# Minibinder design review: FeS cluster biogenesis domain-containing protein

The target is an FeS cluster biogenesis domain-containing protein from Lactobacillus.

Target sequence: MTDLKTISINVKDEAKAIIAKHVKPGQVVLLTLDDGSNKYSTQGGTCTIGADFQLVVVDKQDPAYDIVLENNAGFEMYTSSDEMAFLTDGLVLNARNALISLSDNSGIIDGAVSVNEYHPHALTAEEMKAGKTC

Starting binder sequence: SYFEAWSRRLERIAEQARAKGSYRSYEILREILEIFARNRRNFAFYWMEYKRSIIDAVRDMVRN

Every structure and binding outcome here is a computed prediction, not a measurement.

## 1. R40E

The binder bearing R40E is predicted to perform like the starting design. Binder position 40 lies in a loop, where neither side chain keeps a hold on the target, which probably explains why reversing the charge is tolerated. The starting design remains the running best.

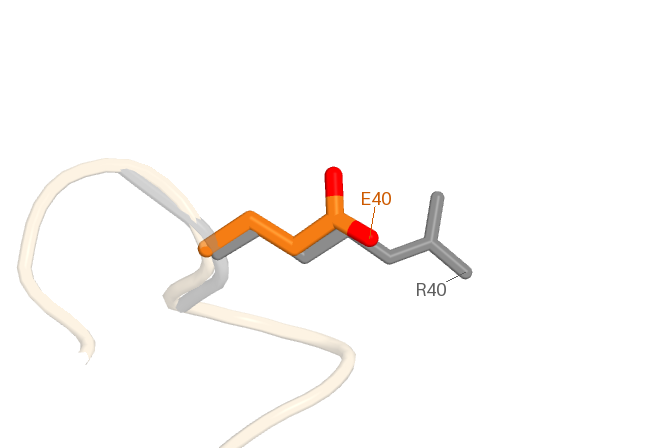
R40E, with the old side chain gray and the new one orange; target residues, blue in close-ups, are too distant to appear here. These views use one predicted model apiece and draw its polar contacts as dashes; the text follows the consensus of the predictions, so the two can differ.

## 2. Y2N/R52K/R63E

On this prediction, Y2N/R52K/R63E would make binding much weaker, leaving no reliable placement on the target. In the running best, Y2 on helix 1 rests against target I49 and I108. On helix 3, R52 hydrogen-bonds to the backbone of target G44, and R63 forms a salt bridge with target D82. A glutamate facing D82 would plausibly be repelled, but its effect is not isolated.

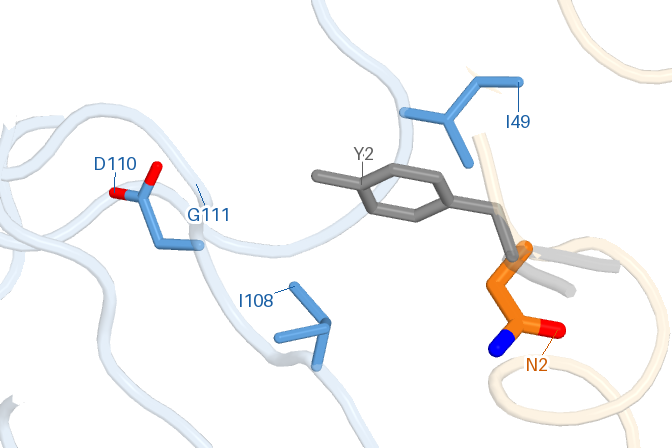
Y2N, with target I49, I108, D110 and G111.

## 3. R9M/R12Y/K51H

As a result of R9M/R12Y/K51H, predicted affinity decreases sharply, and the binding mode becomes uncertain. On helix 1, R9 normally pairs with target D104 and hydrogen-bonds to the target backbone at F86, G107 and I108, while R12 leans on target T88. On helix 3, K51 pairs with target D52 and hydrogen-bonds into the target loop at T46, T48 and G50. Methionine and a mostly neutral histidine are unlikely to reproduce these charged interactions.

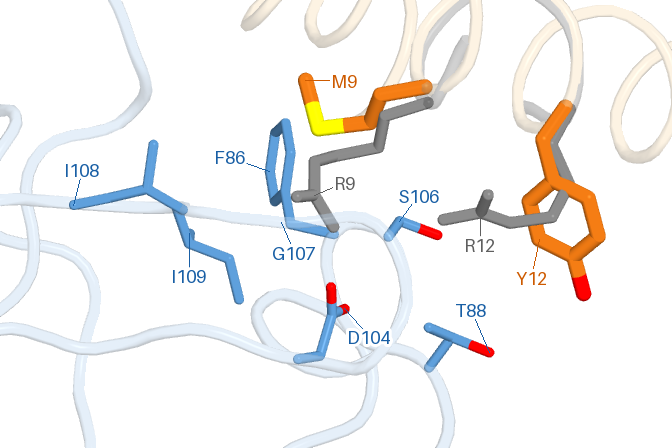
R9M/R12Y laid onto the earlier design's pose, with target F86, T88, D104 and S106 through I109.

## 4. Y2E

The binder bearing Y2E is predicted to outperform the running best. E2 still touches target I49 but no longer reaches I108. Binder W6 also loses contact with target A51, and binder R9 gives up its hydrogen bonds to target G107 and I108. These losses do not explain the gain, but they suggest that position 2 needs no aromatic ring. Y2E is carried forward.

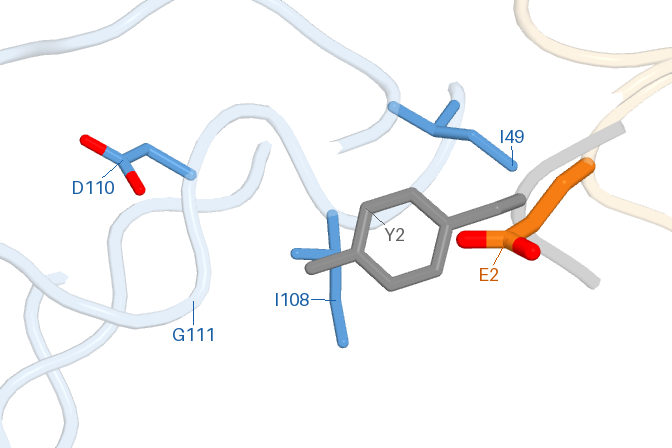
Y2E, with target I49, I108, D110 and G111.

## 5. E2K/R9I/R63Q

On this prediction, E2K/R9I/R63Q would make binding far weaker. The binder shifts, with K2 leaving target I49 to pair with target D52. Binder I9 touches target I109 but cannot keep the salt bridge to D104, and binder Q63 loses target D82 and S37. The new charge pair apparently does not make up for those lost, and the Y2E design stays the running best.

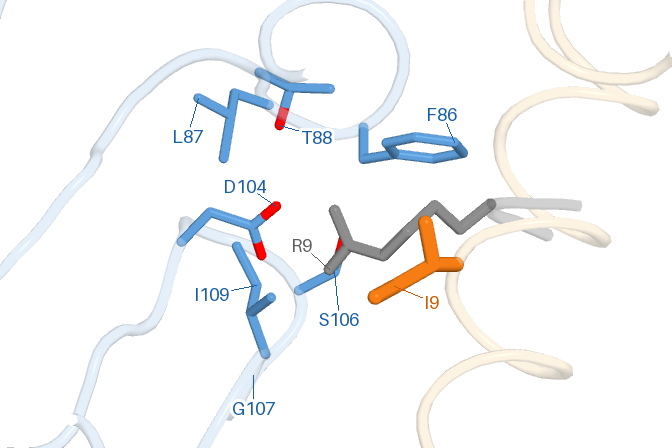
R9I, with target residues including F86, D104 and I109.

## 6. S22A/E49L/S53R

As a result of S22A/E49L/S53R, modelled affinity increases greatly. Binder position 22 is in a loop and positions 49 and 53 are on helix 3, and none consistently meets the target before or after. Elsewhere, binder K51 gains packing against target T46, while binder M48 loses target T48.

Such small changes do not account for the gain. The mutations may stabilize the binder's fold or improve its charge balance, but none can be credited alone. All three are carried forward.

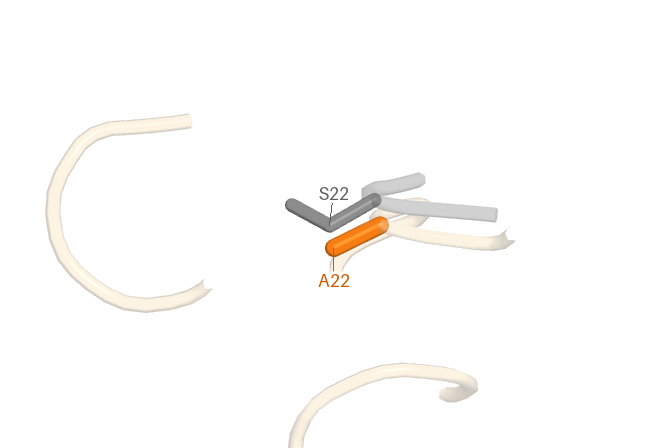
S22A, with no target residue near enough to draw.

## 7. E27Y/E31N/M48R

The binder bearing E27Y/E31N/M48R outperforms the running best in the prediction. Positions 27 and 31 on helix 2 make no lasting target contact, and R48 on helix 3 lies against target C47 as methionine does. Binder R63 gains a hydrogen bond to the backbone of target S37, while binder A44 eases away from target I49.

Each mutation makes the binder more positive, which may suit a site containing target D35, D52, D82 and D104. This mutant becomes the running best.

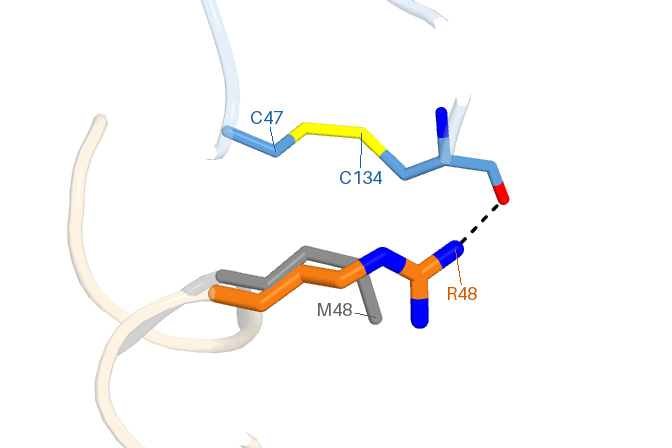
M48R, with target C47 and C134.

## 8. E2N/A5S/A22S

On this prediction, E2N/A5S/A22S would leave binding about the same. Binder N2 keeps the contact with target I49, position 5 only grazes target S106 either way, and position 22 stays out of the interface. Binder W6 gains a hydrogen bond to the backbone of target I108. Unless effects cancel, neither the charge of E2 nor the alanine at 22 is essential. The mutations are not kept.

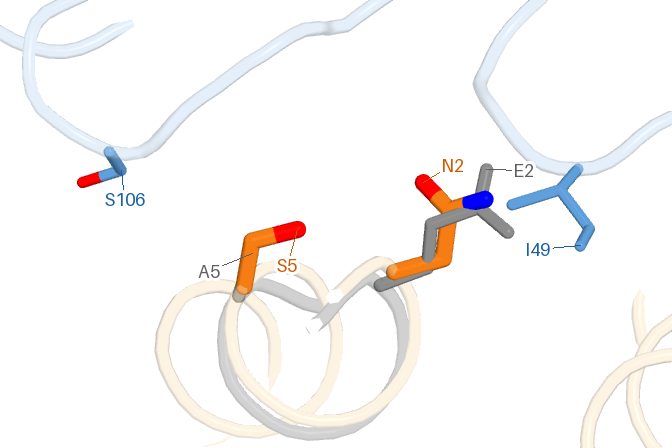
E2N/A5S, with target I49 and S106.

## 9. A5G/K51I/R63Q

As a result of A5G/K51I/R63Q, computed affinity falls steeply, and no dependable complex emerges. Isoleucine lacks the amino group through which binder K51 engages target D52 and the backbone of the preceding loop. Glutamine removes the charge that pairs with target D82, and glycine may loosen helix 1. Any of these could contribute.

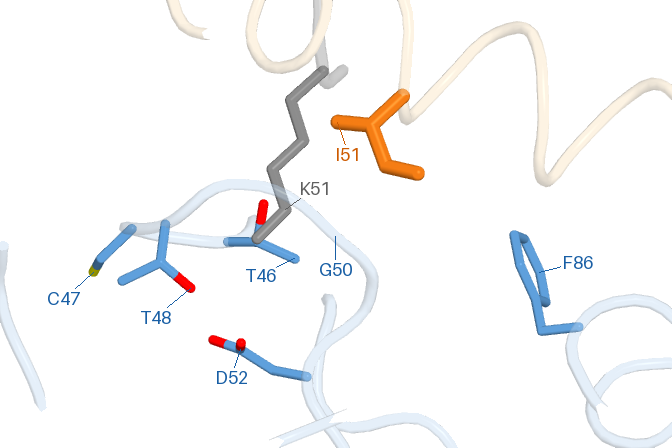
K51I, with target T46, C47, T48, G50, D52 and F86.

## 10. E2Y/A22S/R48M

The binder bearing E2Y/A22S/R48M is predicted to fall far short of the running best. Each mutation restores a starting residue. Y2 regains target I108, M48 keeps target C47, and binder A5 and W6 pick up contacts, so the contacts offer no clear reason for the loss. The result agrees with the earlier benefit of Y2E, although the other reversions may share the cost.

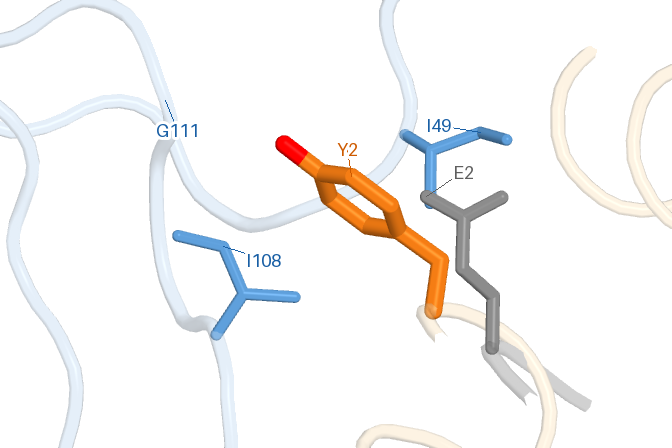
E2Y, with target I49, I108 and G111.

## 11. F43L/K51Q/R52P

On this prediction, F43L/K51Q/R52P would make binding much weaker. Binder L43 loses the phenylalanine's contact with target I49. Binder Q51 touches target G45 and still hydrogen-bonds to the T46 backbone, but the links to target T48, G50 and D52 are gone. P52 drops the hydrogen bond to target G44 and may distort helix 3, which carries all three mutations.

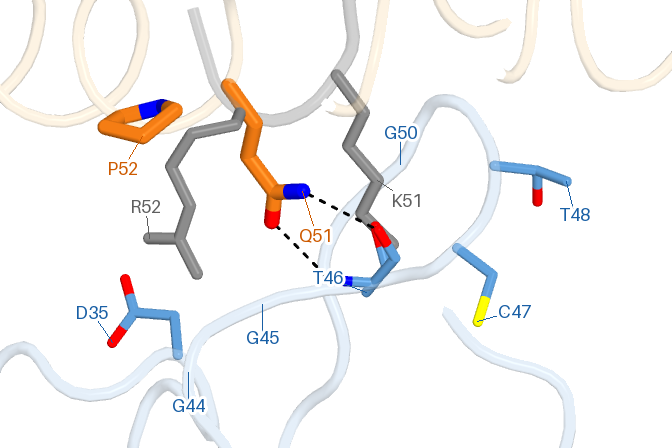
K51Q/R52P, with target D35, G44 through T48, and G50.

## 12. A44L/M61T/R63K

As a result of A44L/M61T/R63K, expected affinity decreases greatly. On helix 3, L44 gains packing against target I49, and position 61 merely brushes target A85 before and after. K63 keeps its charge but loses the salt bridge to target D82 and the hydrogen bond to S37, and binder V62 slips off target S81 and D82. Arginine's reach and hydrogen-bonding geometry may matter here, though R63K is not tested alone.

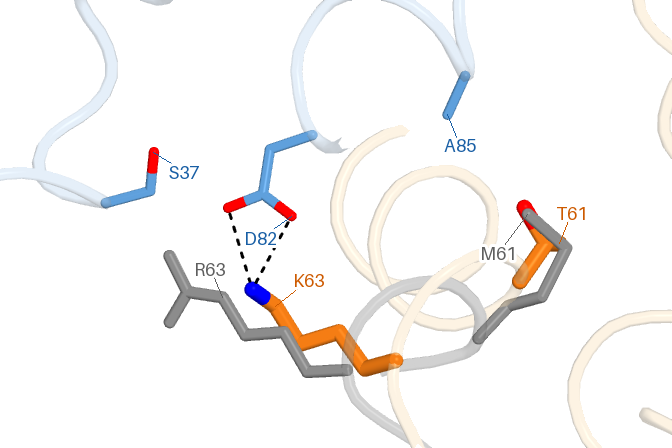
R63K/M61T, with target S37, D82 and A85.

## 13. W6Y/I55F/V58I

The binder bearing W6Y/I55F/V58I is predicted to underperform the running best by a wide margin. Before mutation, W6 on helix 1 and I55 and V58 on helix 3 all gather around target F86. Y6 loses that contact while gaining target I49 and a hydrogen bond to the I109 backbone. Binder F55 and I58 still meet F86, but their extra bulk may spoil a close hydrophobic fit.

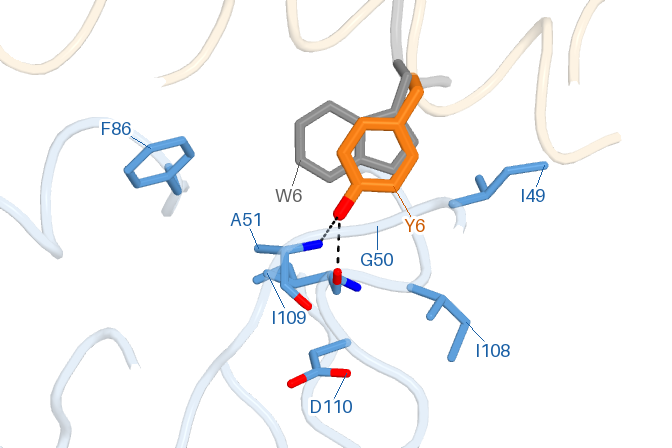
W6Y, with target residues including I49, G50, F86 and I109.

## 14. W6L/V58D/V62I

On this prediction, W6L/V58D/V62I would make binding far weaker, with no trustworthy bound arrangement. Leucine is probably too small to span target G50, F86 and I109 as binder W6 does. Binder D58 would put a charge against the F86 ring, and binder I62 would add bulk beside target S81 and D82. Their separate costs are unknown.

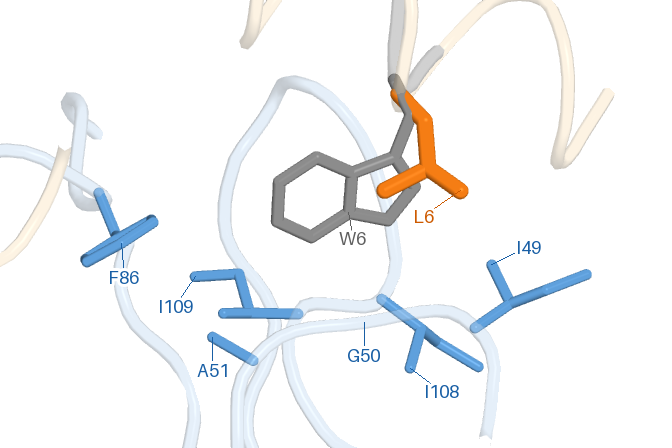
W6L laid onto the earlier design's pose, with target residues including G50, F86 and I109.

## 15. R12E/K51S/V62W

As a result of R12E/K51S/V62W, predicted affinity drops sharply, and the binder cannot be placed with confidence. Serine has neither the length nor the charge that binder K51 brings to target D52. The mutant also reverses a charge beside target T88 and puts a large ring near target S81 and D82, so K51S is only one suspect.

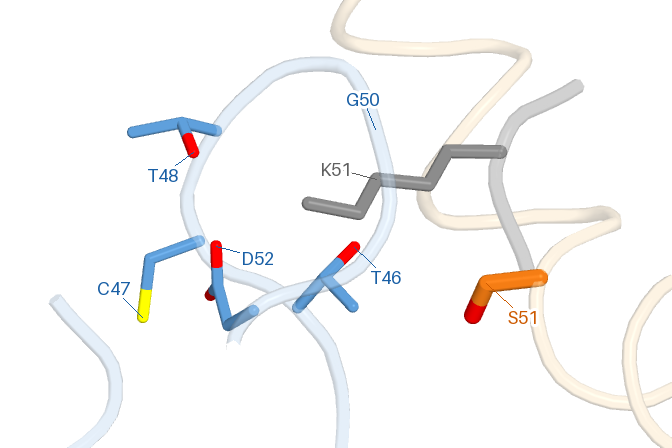
K51S, with target T46, C47, T48, G50 and D52.

## 16. A44F/R48D/I55L

The binder bearing A44F/R48D/I55L is modelled as performing far below the running best. Binder F44 gains packing against target I49, while D48 and L55 retain target C47 and F86, respectively. The contacts leave the loss unexplained. Added negative charge near an acidic site, or a poorer fit at 44 or 55, could be responsible.

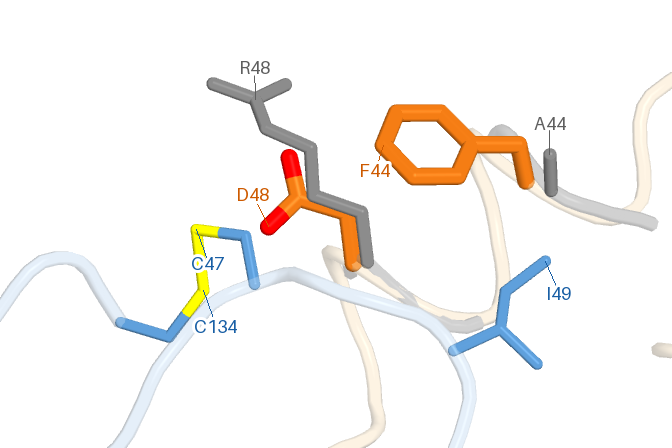
R48D/A44F, with target C47, I49 and C134.

## 17. W6A

On this prediction, W6A would make binding much weaker, leaving no well-defined complex. Alanine removes the ring that lies against target G50, F86 and I109. As a lone mutation, it ties the loss directly to binder position 6 and suggests that the broad tryptophan ring anchors the binder across these separate target segments.

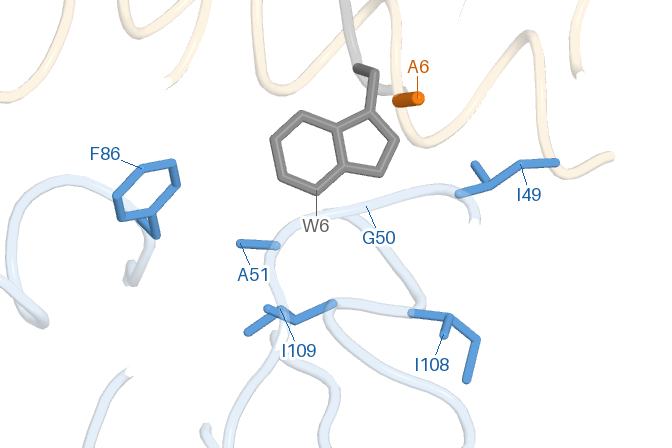
W6A, with target I49, G50, A51, F86, I108 and I109.

## The final design

The best design overall is mutant 7, which differs from the start by Y2E/S22A/E27Y/E31N/M48R/E49L/S53R. It is predicted to bind far better than the starting design, with a confidently modelled interface.

Final binder sequence: SEFEAWSRRLERIAEQARAKGAYRSYYILRNILEIFARNRRNFAFYWRLYKRRIIDAVRDMVRN

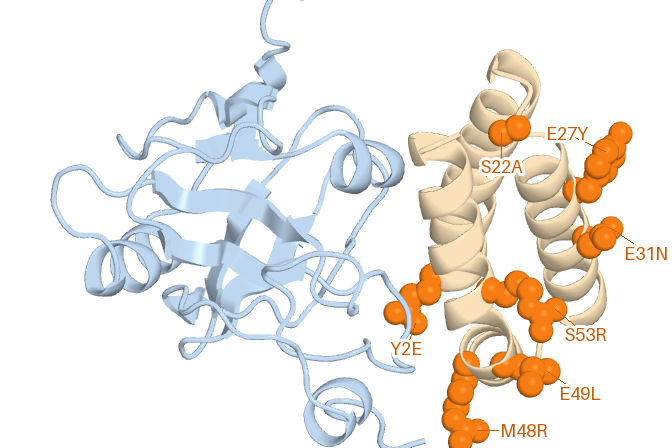
The final complex, with the target pale blue, the binder pale orange and side chains that differ from the start as orange spheres.

## What this target wants from a binder

The predictions favor a hydrophobic cluster of binder W6, I13, I55 and V58 around target F86, with binder F43 and W47 against target I49. Tryptophan at 6 has the most direct support.

They also favor long, positive side chains at the target's aspartates: binder R9 for D104, K51 for D52 and its neighboring loop, and R63 for D82. Every mutant that alters one of these fares far worse, although always with other mutations present.

At binder position 2, glutamate is favored over tyrosine, and asparagine appears tolerated. The other gains come from grouped mutations, mostly outside the interface, that remove glutamates and add arginines.

The predictions argue against shrinking W6 and, less directly, against replacing the charged anchors, adding bulk or charge around target F86, placing acids at binder 48 or 63, or putting proline in helix 3. Extra contacts alone are no sign of stronger predicted binding.